# Nanobody variants against very-short-patch-repair endonuclease

The target was the very-short-patch-repair endonuclease from the Terrabacteria group.

Target sequence: MPRLDPTLKKYSRNLRKEMTKEEKHLWYDFLKSYSITIKRQKVFEKYIVDFYCAKAKIAIELDGSQHYEKEGHEADLVRDKYLADLGIKILRYSNYDINNNFVAVCEDIDAKIKERI

Starting nanobody, numbered sequentially along the chain: QVQLVESGGGLVQPGGSLRLSCAASGFPISTAWMNWYRQVPGQGLEWVTSIFSSGYIYYADSVKGRFTVSRDNPKSTVSLQMNSLKPEDTGVYYCMARRFSPSSSQHWGQGTQVTVSS

Co-folded model of the target and the binder:
């Protein structure tokens, strides 16, 4: 049974209205027109992922340098285990990588998706 | 049939300008990454610039501030305005389209020669 909490669904819609510059770049210049459907702000129970490819079971996450600060690290480990138990692979890229290595990021995403479908 | 045709190359003196054009057919460029590369004598193929459908642009450090890329999706063209040209800009300039739909592919034009010399 899908476990979409109505509160999280409303929260997810608000998050889509506030995409970062890097999230917009990845979405509009690559993921939106990708050959396999990618969803934005996908909710899994109490967790939200930035982008999700259902066919490959791949979550794609963008993190700024500030998001990788130590205070969130243990929560990330719990979330990653929950998603891994669902068979979801997580790909993480920094905002630096989006801004400076965009083509390489997209080629890596494409390769990882093709491996799992 | 996907086809890319570059034009606008030529001989120019240092400090001069040229405008290259890449005419694309057989696909909507709005869904592709449009790129310029150059083959510089004595060096391998060198990336110059990329422009995405949203207007996001990346330039190689060696050309920043001197080159400007633009795209015209309705006309299926990409342009490269090259100002303040230097002898090291000499080479064959290629347009390349990178696509991920319907399948992963790269498409290259045949190139246009740019020569910057006194």
């Amino acid at each position: 049974m899908p476990r979409l909490d109505p509160t999280l669904k409303k929260y997810s819609r608000n998050l889509r209205k506030e995409m970062t510059k890097e999230e917009k770049h990845l979405w509009y210049d690559f993921l939106k027109s990708y050959s396999i459907t990618i969803k934005r702000q996908k909710v899994f129970e109490k967790y939200i992922v930035d982008f999700y490819c259902a066919k490959a079971k791949i979550a794609i996450e963008l993190d700024g340098s500030q998001h990788y600060e130590k205070e969130g690290h243990e929560a990330d480990l719990v979330r990653d285990k929950y998603l891994a138990d669902l068979g979801i692979k997580i790909l993480r890229y920094s905002n630096y990588d989006i801004n400076n290595n965009f083509v390489a990021v997209c080629e890596d995403i494409d390769a990882k998706i093709k491996e799992r479908i | 049939q996907v086809q890319l045709v570059e034009s606008g190359g030529g001989l120019v003196q240092p400090g001069g300008s040229l405008r290259l054009s890449c005419a694309a057919s057989g696909f909507p460029i709005s869904t592709a990454w449009m790129n310029w590369y150059r083959q510089v004598p004595g060096q391998g193929l060198e990336w110059v610039t990329s422009i995405f459908s949203s207007g996001y642009i990346y330039y190689a450090d060696s050309v920043k501030g001197r080159f400007t890329v633009s795209r015209d999706n309705p006309k299926s063209t990409v342009s490269l305005q090259m100002n303040s040209l230097k002898p090291e800009d000499t080479g064959v300039y290629y347009c390349m389209a990178r696509r991920f739909s319907p399948s992963s592919s790269q498409h290259w034009g045949q190139g246009t020669q740019v020569t910057v010399s006194s």

All structures and binding changes described here were computational predictions rather than experimental observations.

## Variant 1

The nanobody substitution p.Tyr56Gln, in CDR2, was predicted to bind far more weakly than the starting design. Tyr56 had packed against target His25, and with glutamine no reliable complex emerged. A flexible amide was probably a poor replacement for a ring against this histidine. The starting sequence remained the working design.

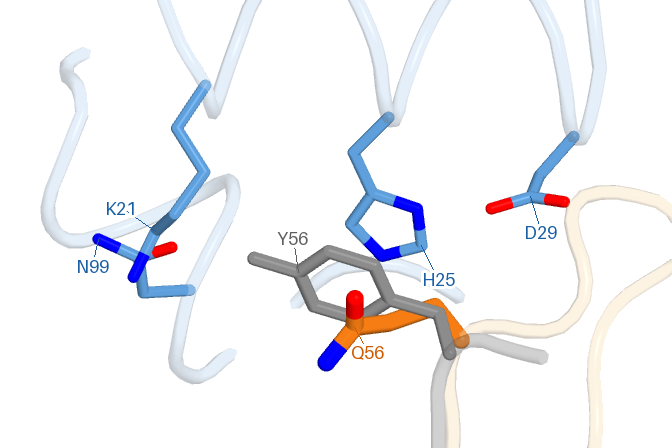
The p.Tyr56Gln variant overlaid on the earlier pose, with the old side chain in gray, the new one in orange and target Lys21, His25, Asp29 and Asn99 in blue. These views use one predicted model apiece and draw its polar contacts as dashes; the text counts only contacts that most of the models share.

## Variant 2

The pair p.Phe52Tyr/p.Gln106Arg was computed to be strongly unfavorable. Phe52 in CDR2 had rested on target His25, Asp29 and Phe102, while Gln106 in CDR3 had no stable partner. The variant could not be placed with confidence, leaving the effects of the added hydroxyl and the added charge unresolved. It was discarded.

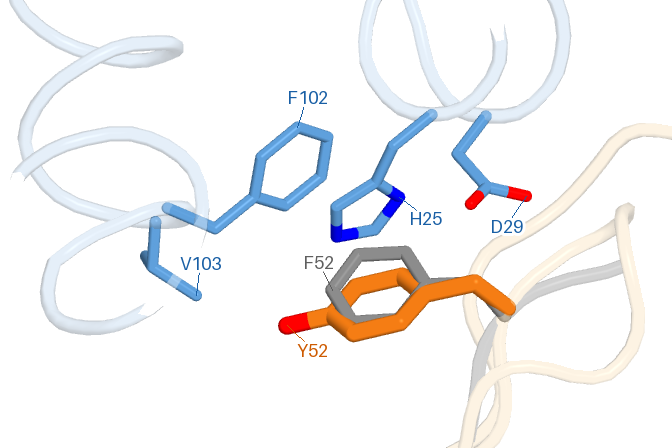
The p.Phe52Tyr site with target His25, Asp29, Phe102 and Val103.

## Variant 3

With p.Trp33Phe/p.Ser53Gly/p.Gln106Arg, predicted binding was improved. In CDR1, Phe33 gave up the tryptophan's hydrogen bond to the backbone of target Asp29 and its packing on Phe102, but kept target Phe30, Val103 and Cys106. Position 53 in CDR2 was marginal to the interface both before and after. Arg106 formed a salt bridge with target Glu107, which the neutral glutamine could not do.

Nanobody Phe52 also reached target Val103, and nanobody Phe100 reached target Cys106. The charge pair and the extra packing may both have helped, although no single substitution could be credited. This became the working design.

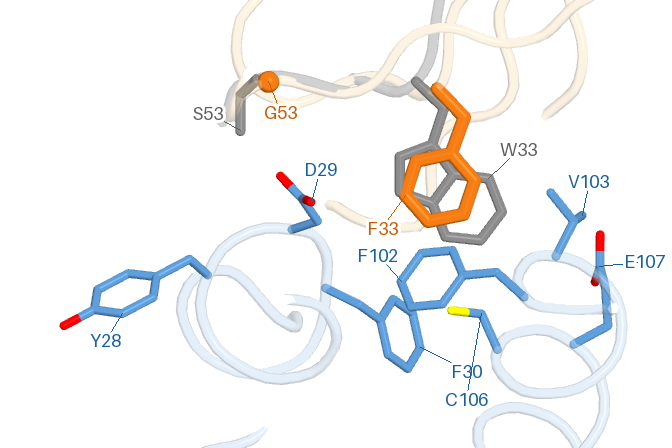
The p.Trp33Phe and p.Ser53Gly sites with target Tyr28, Asp29, Phe30, Phe102, Val103, Cys106 and Glu107.

## Variant 4

On its own, p.Phe52Tyr was expected to reduce affinity sharply. Tyrosine touched the same target residues as phenylalanine (His25, Asp29, Phe102 and Val103), so the contacts did not explain the loss. The hydroxyl may have been hard to accommodate in this particular pose. Phe52 was retained.

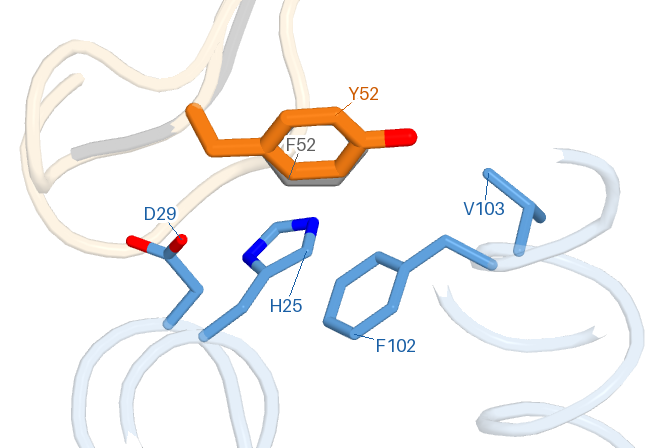
The p.Phe52Tyr substitution beside target His25, Asp29, Phe102 and Val103.

## Variant 5

The combination p.Phe52Tyr/p.Tyr56Phe/p.Arg98Phe was predicted to bind more tightly. In CDR3, Phe98 exchanged the arginine's salt bridge with target Glu107 for packing along Val103, Cys106 and Glu107, a helical surface with nonpolar area suited to a ring. Tyr52 kept target His25, Asp29 and Phe102 but left Val103. Phe56 withdrew from target Lys21 and His25 and only grazed Asp29.

The pose shifted, bringing nanobody Phe33 onto target Asp29, framework Trp47 onto target Asn100 and CDR3 Met96 onto target Val103. Nanobody Tyr58 lost its hydrogen bonds to target His25 and the Ile98 backbone, along with its packing on Phe102. The new arrangement may have been what made Tyr52 tolerable. All three substitutions were carried forward.

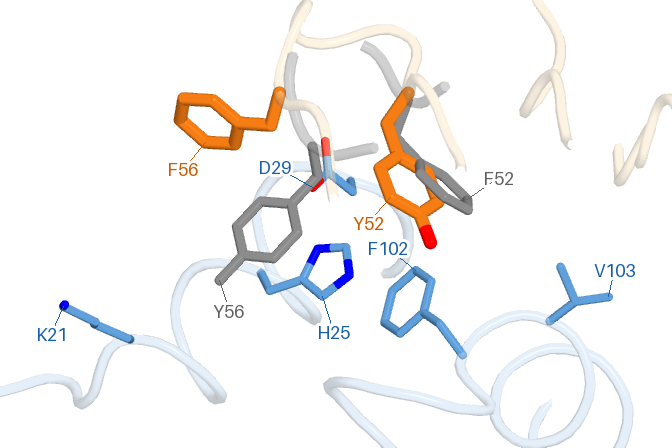
The p.Phe52Tyr and p.Tyr56Phe sites with target Lys21, His25, Asp29, Phe102 and Val103.

## Variant 6

Predicted binding was greatly reduced by p.Phe33Trp/p.Phe56Ile/p.Ser104Thr, and no dependable pose was found. Phe33 had packed on target Asp29, Phe30, Phe102 and Cys106, Phe56 had been peripheral, and CDR3 Ser104 had hydrogen-bonded to target Asp110. Tryptophan had fitted the starting complex but perhaps crowded the shifted one, though either branched replacement could also have been responsible. The working design was unchanged.

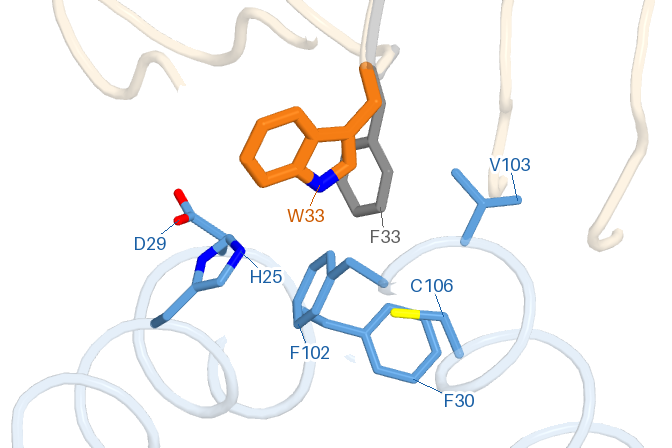
The p.Phe33Trp site overlaid on the earlier pose, with target His25, Asp29, Phe30, Phe102, Val103 and Cys106.

## Variant 7

The reversion p.Phe98Arg was predicted to bind much worse. It removed the ring lying on target Val103, Cys106 and Glu107, and the complex became uncertain. Arginine had paired with target Glu107 in earlier designs, but the interface now appeared to depend on nonpolar packing here. Phe98 stayed.

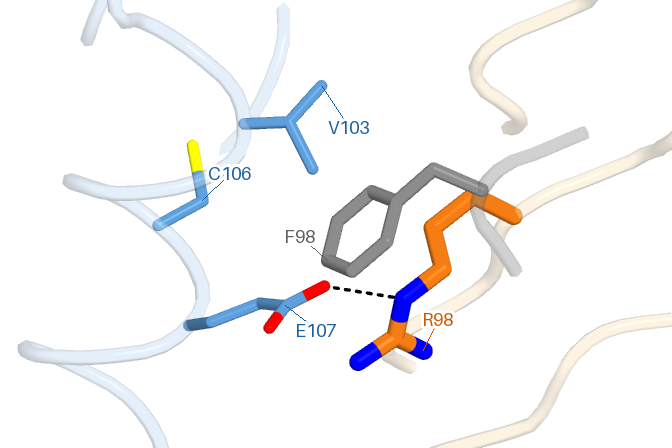
The p.Phe98Arg substitution with target Val103, Cys106 and Glu107.

## Variant 8

Introducing p.Arg106Val was computed to be highly unfavorable. Valine had neither the reach nor the charge to maintain the salt bridge with target Glu107, and no convincing pose remained. This suggested that the charge pair had become an important anchor, and Arg106 was kept.

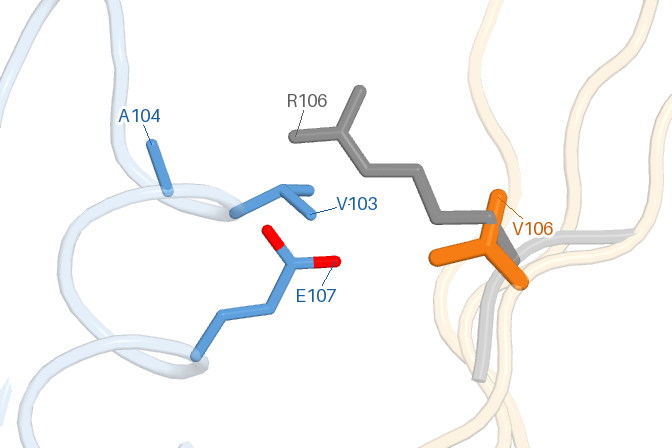
The p.Arg106Val variant overlaid on the earlier pose, with target Val103, Ala104 and Glu107.

## Variant 9

After p.Tyr52Val, predicted binding was essentially unchanged. Valine kept target Phe102 but lost His25 and Asp29. As the pose moved, nanobody Phe33 gained target Val103, and nanobody Tyr58 recovered its hydrogen bond to target His25 and its packing on Phe102. In exchange, nanobody Trp47 left target Asn100, and nanobody Met96 and Phe98 left target Val103.

These changes seemed to cancel, implying that a ring at position 52 was dispensable. The working design kept Tyr52.

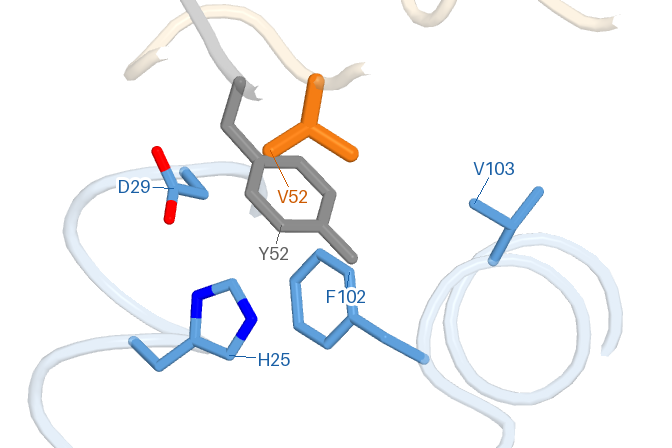
The p.Tyr52Val substitution with target His25, Asp29, Phe102 and Val103.

## Variant 10

The set p.Tyr52Met/p.Phe98Arg/p.Arg106Ser was expected to reduce affinity substantially. Met52 retained only target Phe102. Arg98 formed salt bridges with target Glu107 and Asp110 but did not cover Val103 or Cys106, and Ser106 had no lasting contact.

In the altered pose, nanobody Tyr58 regained both hydrogen bonds and Phe33 traded target Asp29 for Val103, while nanobody Trp47 and Met96 lost their packing. The new polar contacts apparently could not make up for losing Phe98 and Arg106, each of which had been costly to replace alone. The variant was dropped.

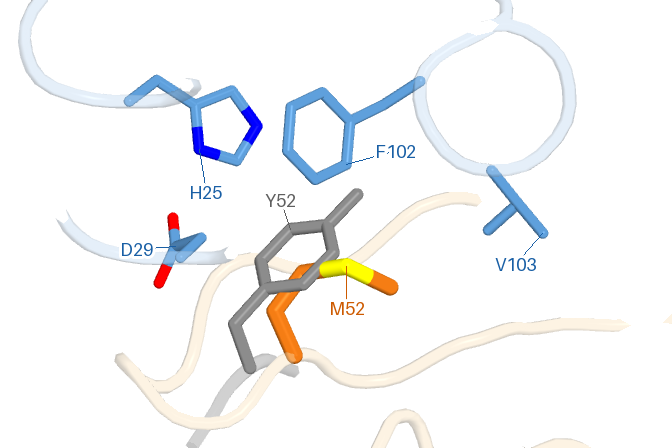
The p.Tyr52Met site with target His25, Asp29, Phe102 and Val103.

## Variant 11

The variant p.Phe33Trp/p.Ser54Gly/p.Phe98Met was predicted to bind far more weakly, and its placement was unreliable. It enlarged the ring beside target Phe30 and Phe102, removed the CDR2 hydroxyl suited to hydrogen bonding with target Asp29, and put a flexible chain in place of the ring on target Val103 and Cys106. Any of these could have contributed, and none was kept.

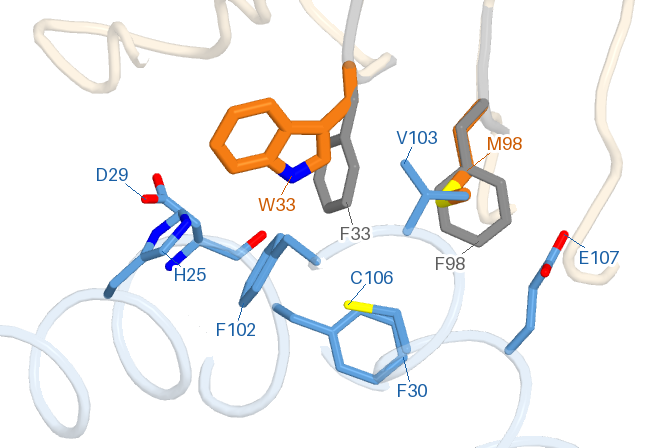
The p.Phe33Trp and p.Phe98Met sites overlaid on the earlier pose, with target His25, Asp29, Phe30, Phe102, Val103, Cys106 and Glu107.

## Variant 12

For p.Asn35Asp/p.Ser54Arg, predicted binding was severely reduced, with no trustworthy pose. CDR1 Asn35 had just brushed target Val103, so aspartate may have placed a charge beside a nonpolar patch. Arginine could in principle pair with target Asp29, but may have been too long for the space where Ser54 had made its hydrogen bond. Both substitutions were set aside.

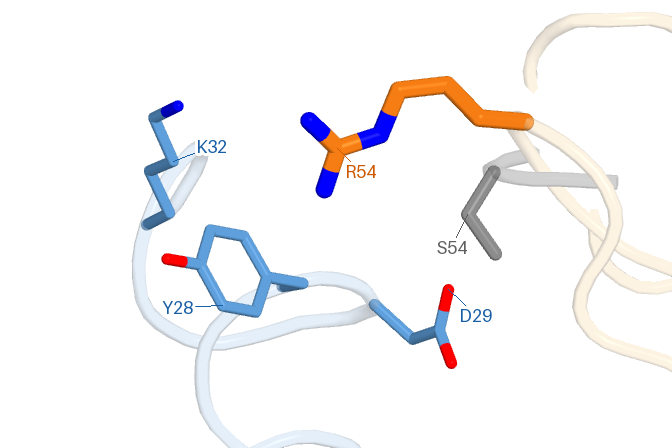
The p.Ser54Arg site overlaid on the earlier pose, with target Tyr28, Asp29 and Lys32.

## Variant 13

Together, p.Tyr58Phe/p.Ser104Leu were expected to enhance affinity. In CDR2, Tyr58 had been packing on target His25 without a hydrogen bond, and Phe58 extended that packing to Lys21 and Asn99. Leu104 replaced the serine's hydrogen bond to target Asp110 with packing on Phe30 and Asp110, while nanobody Phe33 let go of target Phe30.

Broader nonpolar coverage plausibly outweighed the lost hydrogen bond, although the two effects were not separated. The pair entered the working design.

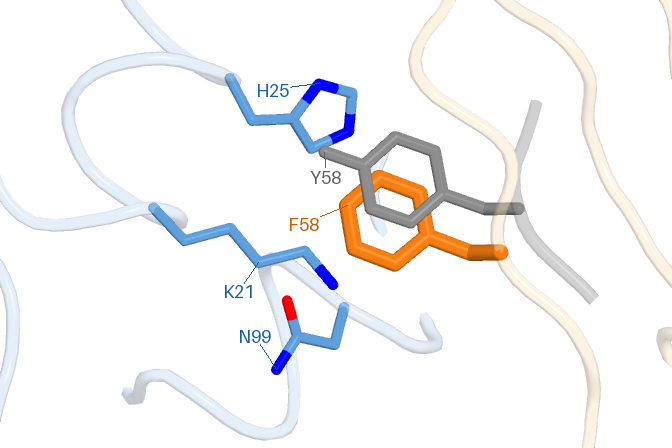
The p.Tyr58Phe site with target Lys21, His25 and Asn99.

## Variant 14

The combination p.Phe58Leu/p.Phe98Leu/p.Arg106Lys was computed to be very unfavorable and gave no well-defined complex. Leucines replaced the flat rings against target Lys21, His25 and Asn99 and against target Val103, Cys106 and Glu107. Lysine preserved the charge of Arg106, which had paired with target Glu107 and leaned on Val103, but lacked its broad guanidinium group. Conserving hydrophobicity and charge seemed insufficient when three shapes changed at once. The variant was not adopted.

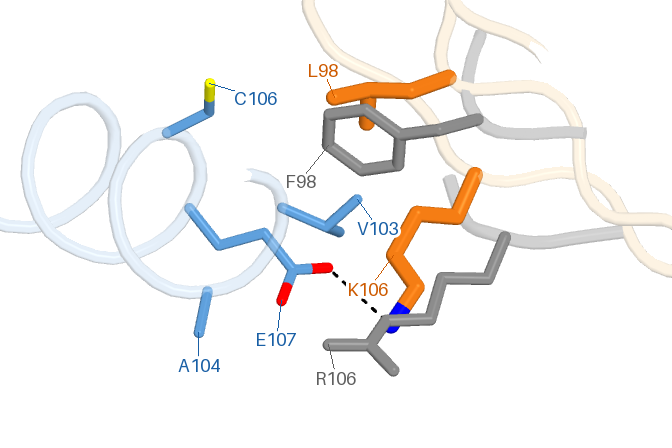
The p.Phe98Leu and p.Arg106Lys sites with target Val103, Ala104, Cys106 and Glu107.

## Variant 15

The single substitution p.Tyr52Ala was predicted to bind better. Tyrosine had packed on target His25, Asp29 and Phe102, whereas alanine only skimmed the first two. Nanobody Phe33 moved from target Asp29 and Cys106 to His25 and Val103, and nanobody Leu104 picked up target Cys106.

Removing bulk probably let the neighboring side chains settle more favorably, something the branched valine had not achieved overall. Ala52 was carried forward.

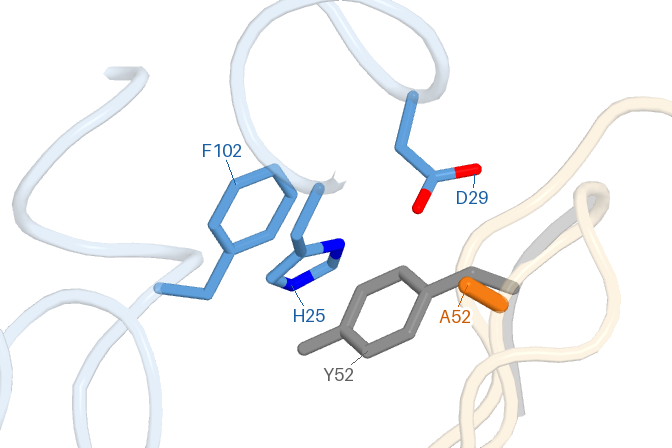
The p.Tyr52Ala substitution with target His25, Asp29 and Phe102.

## Variant 16

With p.Phe33Tyr/p.Leu104Ser, the nanobody was predicted to bind much more weakly. Tyr33 preserved the contacts with target His25, Phe102 and Val103. Ser104, however, only grazed target Asp110, where leucine had covered Phe30, Cys106, Glu107 and Asp110. That lost packing was the visible explanation, though a cost of burying the tyrosine hydroxyl could not be excluded. The working design stood.

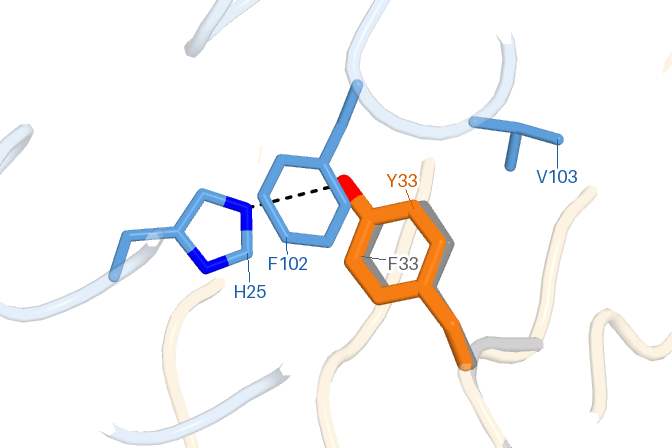
The p.Phe33Tyr site with target His25, Phe102 and Val103.

## Variant 17

Predicted binding was reduced by p.Phe56Gln/p.Phe58Leu/p.Leu104Val. Phe56 had by then settled against target Lys24 and His25, and glutamine kept only His25. Leu58 maintained the contacts with target His25 and Asn99. The shorter Val104 held target Phe30 and Asp110 but lost Cys106 and Glu107. A new contact between nanobody Phe100 and target Ser33 apparently did not offset the thinner packing, and the variant was discarded.

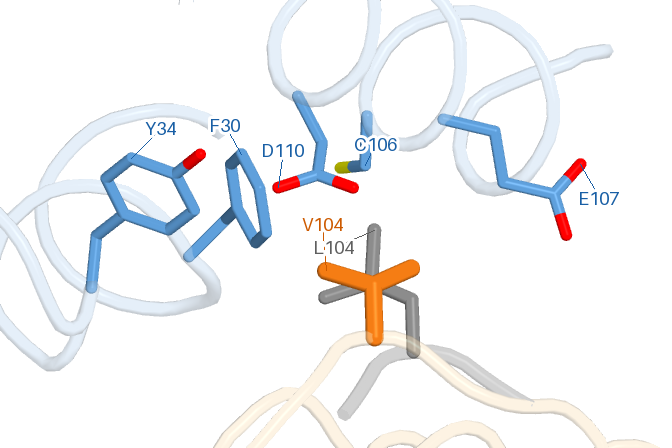
The p.Leu104Val site with target Phe30, Tyr34, Cys106, Glu107 and Asp110.

## Variant 18

The substitution p.Arg106Trp was expected to reduce affinity. Tryptophan packed on and hydrogen-bonded to target Glu107, but gave up the salt bridge and the contact with Val103. Nanobody Phe100 gained target Asp29, while nanobody Met96, Phe98 and Leu104 lost target Val103, Glu107 and Cys106, respectively. The neutral, bulky ring seemed both to weaken the polar anchor and to disturb nearby packing. Arg106 was retained.

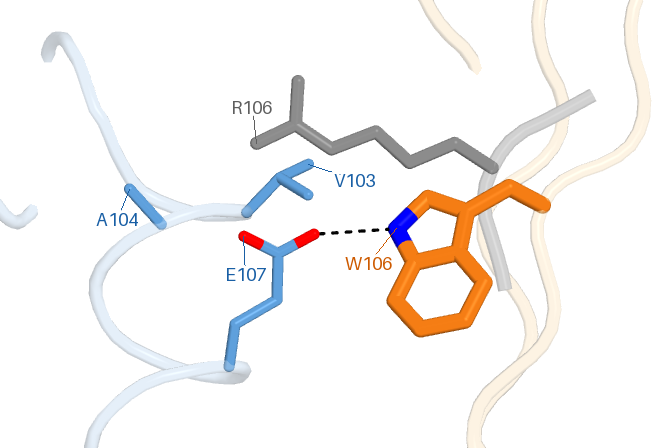
The p.Arg106Trp substitution with target Val103, Ala104 and Glu107.

## The resulting design

Variant 15 was the best overall, with a confidently modelled interface and far tighter predicted binding than the starting nanobody. It carried p.Trp33Phe/p.Phe52Ala/p.Ser53Gly/p.Tyr56Phe/p.Tyr58Phe/p.Arg98Phe/p.Ser104Leu/p.Gln106Arg.

Final sequence: QVQLVESGGGLVQPGGSLRLSCAASGFPISTAFMNWYRQVPGQGLEWVTSIAGSGFIFYADSVKGRFTVSRDNPKSTVSLQMNSLKPEDTGVYYCMAFRFSPSLSRHWGQGTQVTVSS

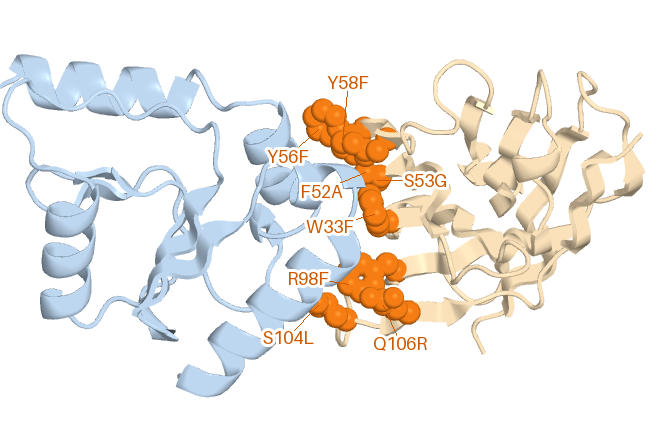
The whole final complex, with the target in pale blue, the nanobody in pale orange and side chains that differ from the start as orange spheres.

## What the predictions favored

The predictions favored broad nonpolar packing on the target's helices, supported by two polar anchors. Nanobody Phe33 covered target His25, Phe102 and Val103, while nanobody Phe56 and Phe58 flanked target His25 and reached Lys24 and Asn99, respectively. In CDR3, an aromatic ring at 98 suited target Val103, Cys106 and Glu107, and a leucine at 104 spanned target Phe30 to Asp110. Nanobody Trp47, Met96 and Phe100 added packing on target Asn100, Val103 and Phe30, respectively.

The anchors were the small hydroxyl-bearing nanobody Ser54, hydrogen-bonded to target Asp29, and the positively charged nanobody Arg106, paired with target Glu107. Nanobody position 52 ultimately did best as alanine, probably by leaving room for its neighbors.

Single substitutions argued against glutamine at nanobody position 56, a return to arginine at 98 once the pose had shifted, and valine or tryptophan at 106. Less directly, combined substitutions argued against enlarging Phe33 again, shortening Leu104, replacing Ser54 or exchanging the interface rings for aliphatic side chains.